The surface this nanobody covers on HigA, a bacterial addiction module antidote protein, is made of helices and adjoining loops. It combines a patch of nonpolar side chains with acidic residues, a lysine, serines and exposed backbone. All structures and binding outcomes here are computational estimates, and none has been measured.

Target sequence: MHNPPHPGELLHDLWLEPMGLSITAAAKHLHVSRKTLSEIVNGKAAISSEMAVRLELAFGKSAASWLAHQAEYDLWQLKSKRQDLDITRLAPVAA

Starting nanobody: EVQLVESGGGLVQPGGSLTLSCAASGSNFRILYMAWYRQAPGKKRELVAEIDIRGSTYYMDSVKGRFTISRDNAKNSVYLQMNSLRAEDTAVYYCAAGILRAGVYSYGHWGQGTLVTVSS

Co-folded model of the target and the binder:
């Protein structure tokens, strides 16, 4: 995926905003602090495995898919730094 | 109330293809998320693929590269293109949706499903 949005943006734009559900009310429903949820929605924290399960239970979108989206976002953030890691592909061993 | 109707199941040979459809009907609703699940006899229901309203997709590992989920927002429909079918894909396939109607969100009705049989 090219330049994926943070999955917290997805949560906000596709569920919270259309439902008219505030971060405070959503956090209460999810049994997490407002700060925890706010940091995810604002792209400052990753969706953990436990949060992914909470989101699945509340909204239906699977925990695995939340985690996959987070992974795609994280990898995109590293795209410009790949060469800086200075790692070359190991050569295959002849049979 | 929104109704989900699966269709497109049938009998197919290994290596063959099928397209499943799921159509949502009703009034004044938006589909935020859709998924296909399947359940083989004596097994737990498992997620196959899902798609959100922005078109972001997820697949279980065993179907990656063989199955494609897509949606048509104008028709309130989601499709599952199944290629290179194998005997282990034999199951009843169920559609699930996250639906927003009149400001109220509800997750998923399991319809009657559509049977896919892959038989050599």
């Amino acid at each position: 995926m090219h330049n994926p949005p943070h999955p917290g943006e997805l949560l906000h734009d596709l569920w919270l905003e259309p439902m008219g559900l505030s971060i405070t009310a959503a956090a209460k429903h999810l049994h997490v602090s407002r700060k925890t949820l706010s940091e995810i929605v604002n792209g400052k924290a990753a969706i953990s495995s436990e949060m992914a399960v909470r989101l699945e239970l509340a909204f239906g979108k699977s925990a695995a898919s939340w985690l996959a989206h987070q992974a795609e976002y994280d990898l995109w953030q590293l795209k410009s730094k790949r060469q800086d890691l200075d790692i070359t592909r190991l050569a295959p061993v002849a049979a | 109330e929104v109704q989900l109707v699966e269709s497109g199941g049938g009998l197919v040979q290994p290596g063959g293809s099928l397209t499943l459809s799921c159509a949502a009907s009703g009034s004044n609703f938006r589909i935020l998320y859709m998924a296909w699940y399947r359940q083989a006899p004596g097994k737990k229901r498992e997620l196959v693929a899902e798609i959100d309203i922005r078109g972001s997709t997820y697949y279980m590992d065993s179907v990656k590269g063989r199955f494609t989920i897509s949606r048509d927002n104008a028709k309130n429909s989601v499709y599952l293109q199944m290629n290179s079918l194998r005997a282990e894909d034999t199951a009843v396939y169920y559609c699930a949706a996250g639906i927003l109607r009149a400001g109220v969100y509800s997750y998923g009705h399991w319809g009657q499903g559509t049977l896919v049989t892959v038989s050599s």

Numbering is sequential along each chain and follows no antibody scheme. At the start, the binder's CDR1 lies against target W15, G60 and K61, its CDR2 reaches from target D13 and L14 to the stretch between K61 and A68, and its CDR3 covers target W15, P18, M19, F59 and G60. Every edit is made to the binder, and each round builds on the best design so far, called the incumbent.

## Round 1: E50L/Y58K

E50L/Y58K is predicted to diminish binding. In CDR2, binder E50 forms a salt bridge with target K61 and hydrogen bonds with S62 and S65, while binder Y58 rests on target A64, S65 and A68. Leucine cannot make those polar bonds, and lysine replaces a flat ring with a flexible, charged chain. The variant has no reliable placement, and either edit could be responsible.

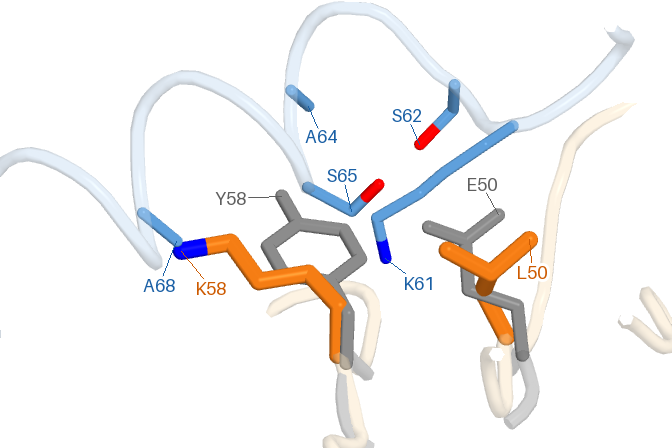
E50L/Y58K laid onto the earlier pose near target K61, S62, S65 and A68, with old side chains gray, new ones orange and target residues blue. The close-ups each come from a single predicted structure, whose polar contacts are dashed; the description keeps to bonds found in a majority of the models.

## Round 2: Y33L

Y33L gives a predicted gain and becomes the incumbent. The CDR1 tyrosine touches target W15, G60 and K61 and hydrogen bonds to the G60 backbone. Leucine stays against G60 and K61 but gives up both W15 and the hydrogen bond. The contacts alone do not explain the gain, though a smaller nonpolar side chain may sit more comfortably against this loop.

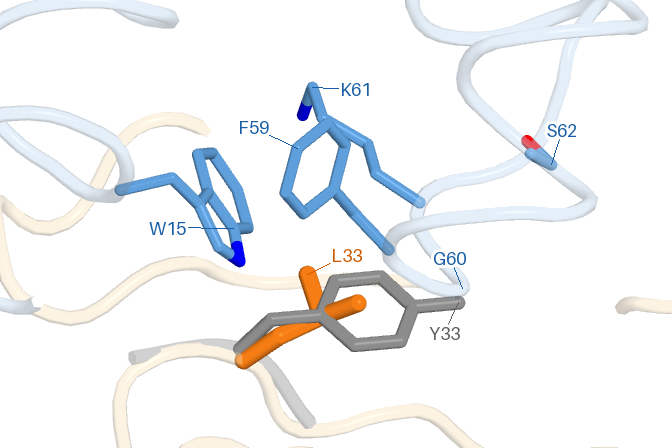
Y33L beside target W15, G60 and K61.

## Round 3: R30K/L32I

The CDR1 pair R30K/L32I is predicted to boost binding, and both edits carry forward. Binder R30 only grazes target P18, and K30 has no lasting contact. Binder L32 brushes target L14 and W15, whereas I32 settles against W15. Elsewhere, binder I53 picks up contact with target L14, and binder R54 adds a salt bridge to target E9. Isoleucine branches nearer the backbone and may fit the tryptophan better, but the two edits cannot be judged separately.

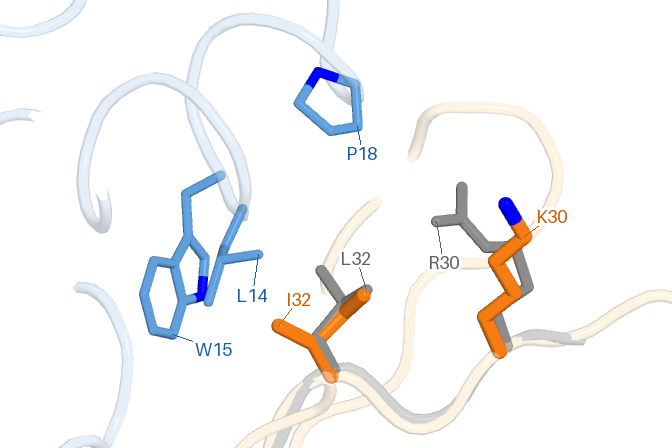
R30K/L32I with target L14, W15 and P18.

## Round 4: Y107F

Y107F brings a large predicted loss. In CDR3, binder Y107 lies against target F59 and G60, but the phenylalanine holds no steady contact. The nanobody also shifts, and its E50 no longer nestles against target K61. Since only a hydroxyl is removed, the loss may owe more to the altered pose than to the ring's own chemistry.

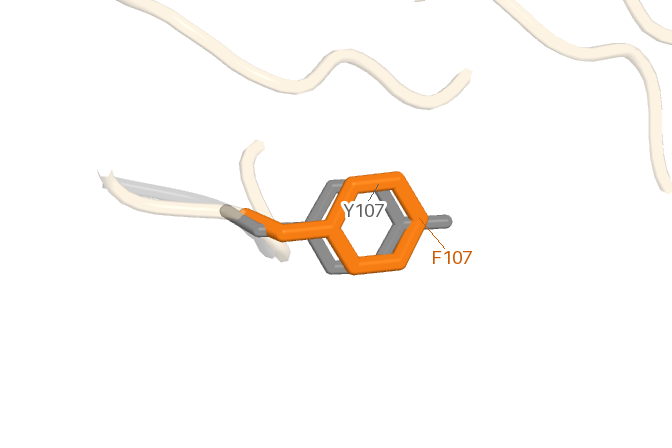
Y107F, with the old binder laid onto the new pose.

## Round 5: L33H/G103E

With L33H/G103E, predicted binding falls sharply, and the nanobody cannot be placed with confidence. Histidine puts a polar ring where binder L33 meets target G60 and K61. Glutamate adds bulk and charge in CDR3, where binder G103 skims the nonpolar target residues P18 and M19. Either could be a poor match for its surroundings.

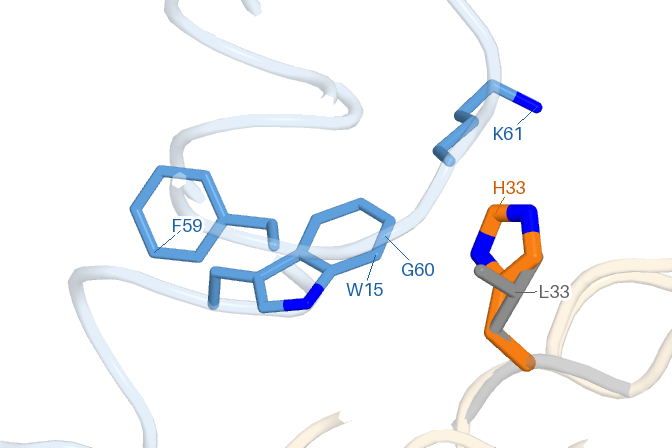
L33H laid onto the earlier pose near target W15, G60 and K61.

## Round 6: L33S/I53T

L33S/I53T is predicted to diminish binding greatly. Binder L33 covers target G60 and K61, and binder I53 in CDR2 leans on target L14. Both become smaller, hydroxyl-bearing residues, which probably bury less nonpolar surface. Their new contacts are unknown because no dependable pose emerges.

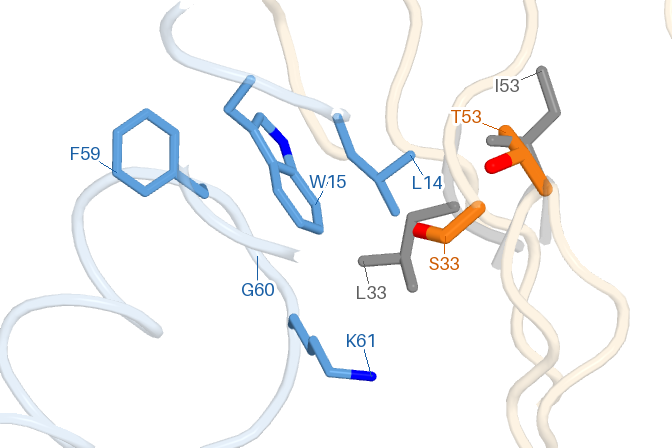
L33S/I53T laid onto the earlier pose beside target L14, G60 and K61.

## Round 7: Y58L/Y105F/Y107N

For Y58L/Y105F/Y107N, the result is a large predicted loss. Binder Y105 in CDR3 sits among target W15, M19 and F59, hydrogen bonding to W15 and the F59 backbone, and phenylalanine lacks the hydroxyl for those bonds. The other edits remove the rings covering target A64, S65 and A68 and target F59 and G60. With the pose uncertain and several sites changed, no single cause stands out.

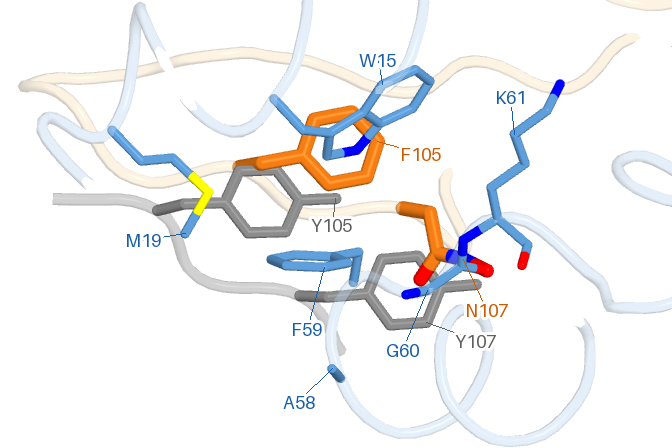
Y105F/Y107N near target W15, M19, F59 and G60.

## Round 8: E50R

E50R is predicted to diminish binding severely. Binder E50 pairs with target K61 and hydrogen bonds to target S65 and the S62 backbone. Arginine is longer and oppositely charged, so it would likely repel the lysine and disrupt those bonds. The variant finds no convincing position, which supports a central role for the glutamate.

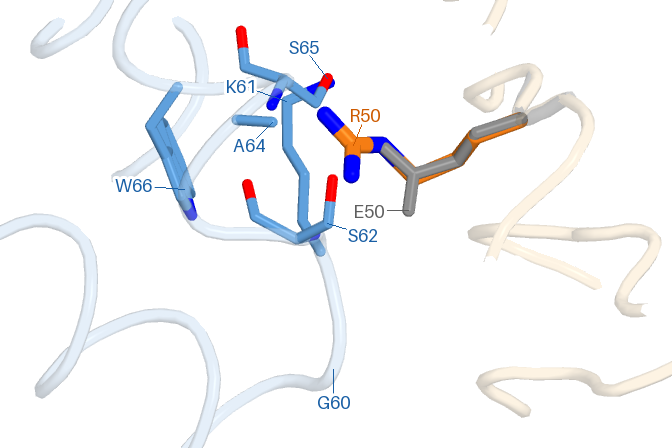
E50R laid onto the earlier pose near target K61, S62 and S65.

## Round 9: D52T

D52T produces a large predicted loss and leaves the pose unresolved. In the incumbent's CDR2, D52 touches target L14 and joins binder E50 in forming salt bridges to target K61. Threonine is similar in size but neutral and branched near the backbone. A reasonable inference is that this lysine is best met by both acidic partners.

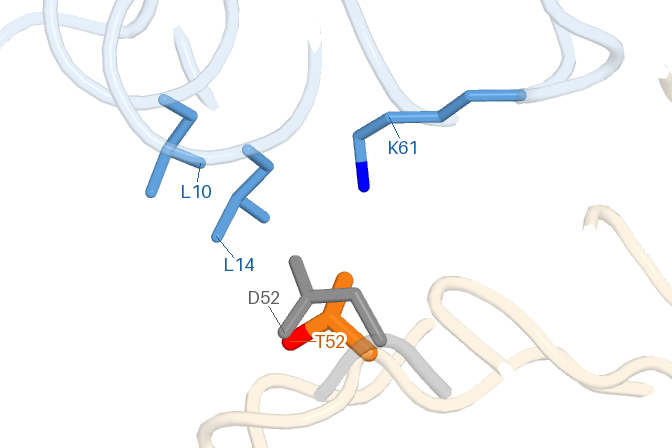
D52T laid onto the earlier pose with target L10, L14 and K61.

## Round 10: K30R/S56I/Y107F

Together, K30R/S56I/Y107F yield a predicted gain, and this variant takes over as the incumbent. Binder position 30 returns to arginine, with no stable target contact before or after. In CDR2, binder S56 only brushes target M1 and H69, while I56 rests against target L10. Binder F107 keeps the tyrosine's contacts with target F59 and G60.

The new nonpolar contact at L10 is a plausible source of the gain, although S56I is not tested alone. Y107F by itself gives a large predicted loss in round 4, so its effect appears to depend on the accompanying residues.

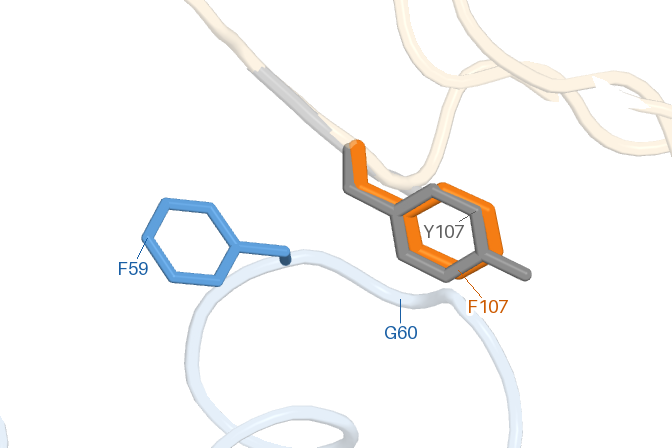
Y107F against target F59 and G60.

## Round 11: R54Y/G103V

R54Y/G103V is predicted to diminish binding substantially. Binder R54 in CDR2 forms salt bridges with target E9 and D13 while lying along L10, D13 and L14. Tyrosine keeps the leucine contacts but loses the charge pairing, and binder V103 now presses on target M19. The missing salt bridges are a likely cost, though the valine may also contribute.

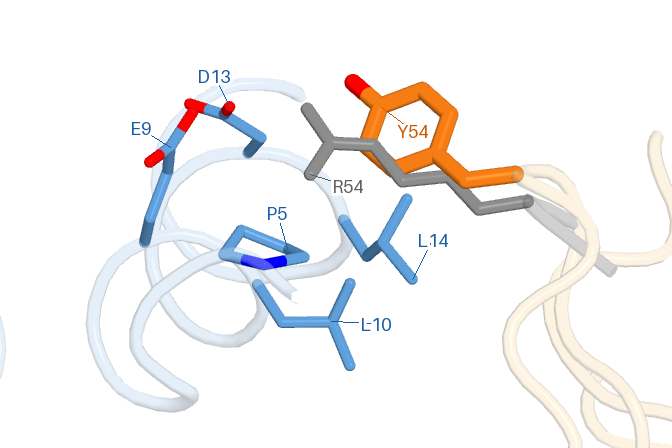
R54Y among target E9, L10, D13 and L14.

## Round 12: Y58K

On its own, Y58K causes a large predicted loss, with no trustworthy placement. The ring of binder Y58 covers target A64, S65 and A68, whose small side chains leave room for a broad group to lie along the helix. Lysine probably covers this patch poorly, and none of those residues can balance its charge.

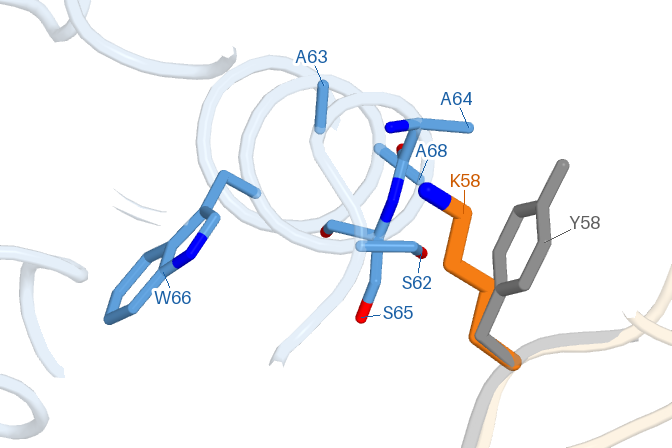
Y58K laid onto the earlier pose over target A64, S65 and A68.

## Round 13: Y58T/L100V

Y58T/L100V leads to a steep predicted loss. Threonine offers far less surface than tyrosine to target A64, S65 and A68, and valine shortens the CDR3 side chain that meets target P18. Both may fall short of their partners, but the modelled complex is too uncertain to show this.

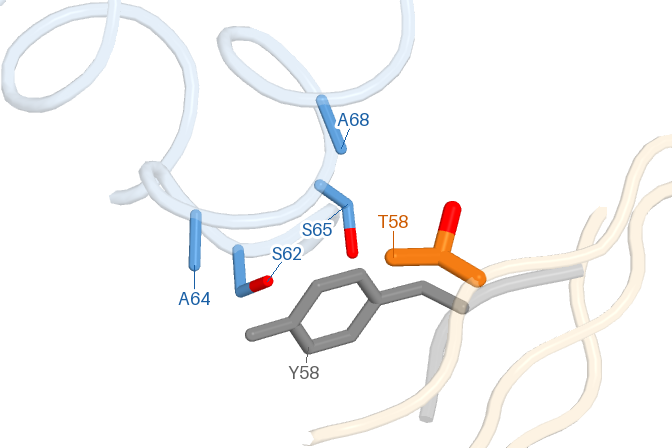
Y58T near target S62, A64, S65 and A68.

## Round 14: Y58E/L100D

Under Y58E/L100D, predicted binding drops heavily and no clear pose forms. Binder Y58 and L100 face uncharged surfaces, the helix around target A64 and the ring of target P18 respectively. Burying carboxylates there would be expected to cost them their surrounding water without a salt bridge in return.

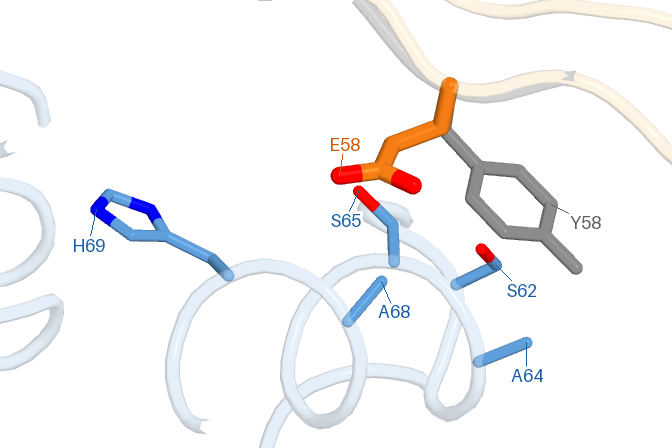
Y58E laid onto the earlier pose by target A64, S65, A68 and H69.

## Round 15: I32T/G103Y/F107L

I32T/G103Y/F107L is predicted to diminish binding greatly. Threonine adds polarity where binder I32 meets target L14 and W15, tyrosine adds a bulky ring near target P18 and M19, and leucine removes the aromatic face against target F59 and G60. The variant's position is unreliable, so lost contact cannot be told apart from crowding.

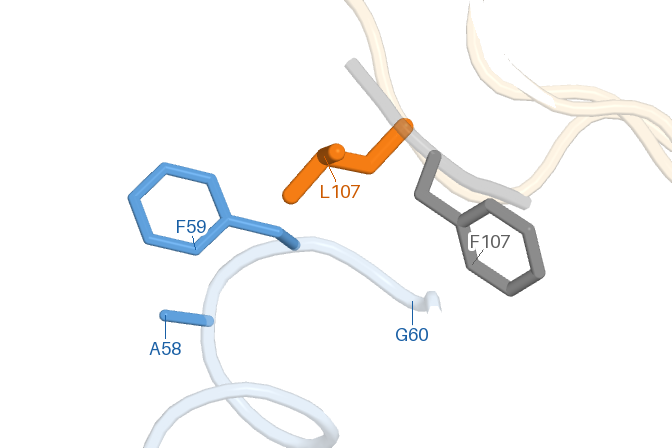
F107L laid onto the earlier pose beside target A58, F59 and G60.

## Round 16: L33F/Y105L/F107Y

L33F/Y105L/F107Y results in a large predicted loss. Binder F33 adds target W15 to the G60 and K61 contacts, and binder I56 gains target M1 and H69. Binder L105 still touches target W15, M19 and F59 but lacks the tyrosine's hydrogen bonds, while binder Y107 keeps target G60 and loses F59. Those hydrogen bonds may matter, as may the return of a ring at position 33. Added contacts do not guarantee a predicted gain.

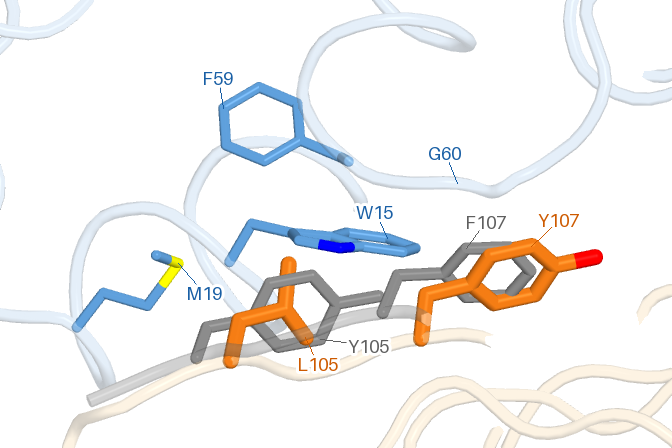
Y105L/F107Y with target W15, M19, F59 and G60.

## Round 17: G103A

G103A leaves predicted binding essentially unchanged, so the incumbent keeps its glycine. Binder G103 makes only glancing contact with target P18 and M19, whereas alanine sets its methyl group against M19. There seems to be room for a small nonpolar side chain here, with little reward for supplying one.

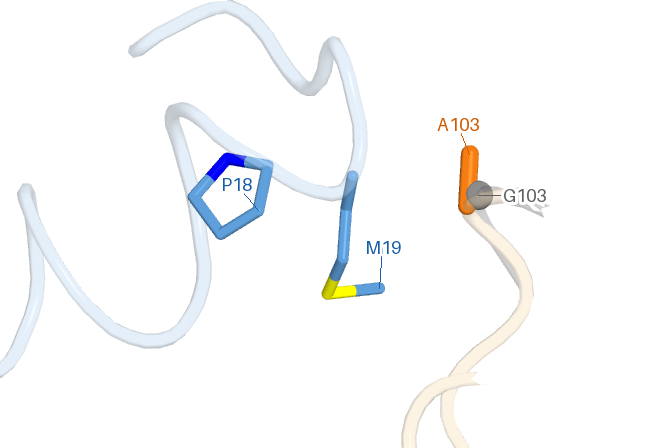
G103A next to target P18 and M19.

## Round 18: L33T/E50D/Y105M

L33T/E50D/Y105M is predicted to diminish binding sharply, and the nanobody has no well-defined position. Threonine offers less nonpolar surface to target G60 and K61. Aspartate keeps the charge of binder E50 but may be too short for its bonds to target K61, S62 and S65. Methionine cannot reproduce the tyrosine's hydrogen bonds to target W15 and F59. Any of these could contribute.

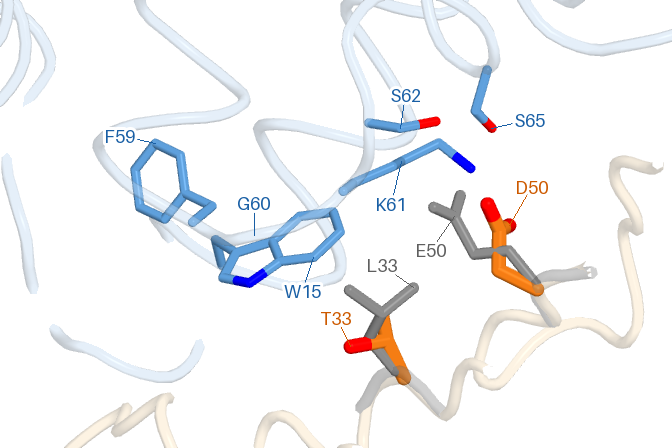
L33T/E50D laid onto the earlier pose near target G60, K61, S62 and S65.

## The best design and what the target favors

The best design overall is the incumbent from round 10: EVQLVESGGGLVQPGGSLTLSCAASGSNFRIILMAWYRQAPGKKRELVAEIDIRGITYYMDSVKGRFTISRDNAKNSVYLQMNSLRAEDTAVYYCAAGILRAGVYSFGHWGQGTLVTVSS

It differs from the start by L32I/Y33L/S56I/Y107F and is predicted to bind far better, with moderate confidence in the modelled interface.

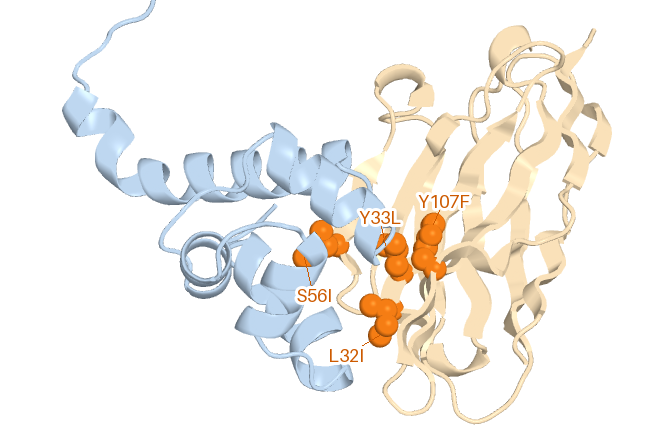
The whole final complex, with the target pale blue, the binder pale orange and side chains that differ from the start as orange spheres.

The predictions favor a CDR2 that matches the target's charges and covers its helices. Single edits give the clearest support to acidic binder E50 and D52 around target K61, and to the ring of binder Y58 over target A64, S65 and A68. Combined edits suggest keeping binder R54 opposite target E9 and D13, and binder Y105 with its hydroxyl toward target W15 and the F59 backbone.

Around these, the predictions favor nonpolar side chains: binder I32, I53 and I56 on the patch formed by target L10, L14 and W15, binder L100 on target P18, and leucine over tyrosine at binder position 33. Binder position 107 appears to suit an aromatic ring, with the choice depending on context, and position 103 accepts glycine or alanine. The changes to avoid, by these predictions, are removing or reversing the paired charges, placing charge against the uncharged patches, and trading well-seated rings or nonpolar side chains for small polar ones.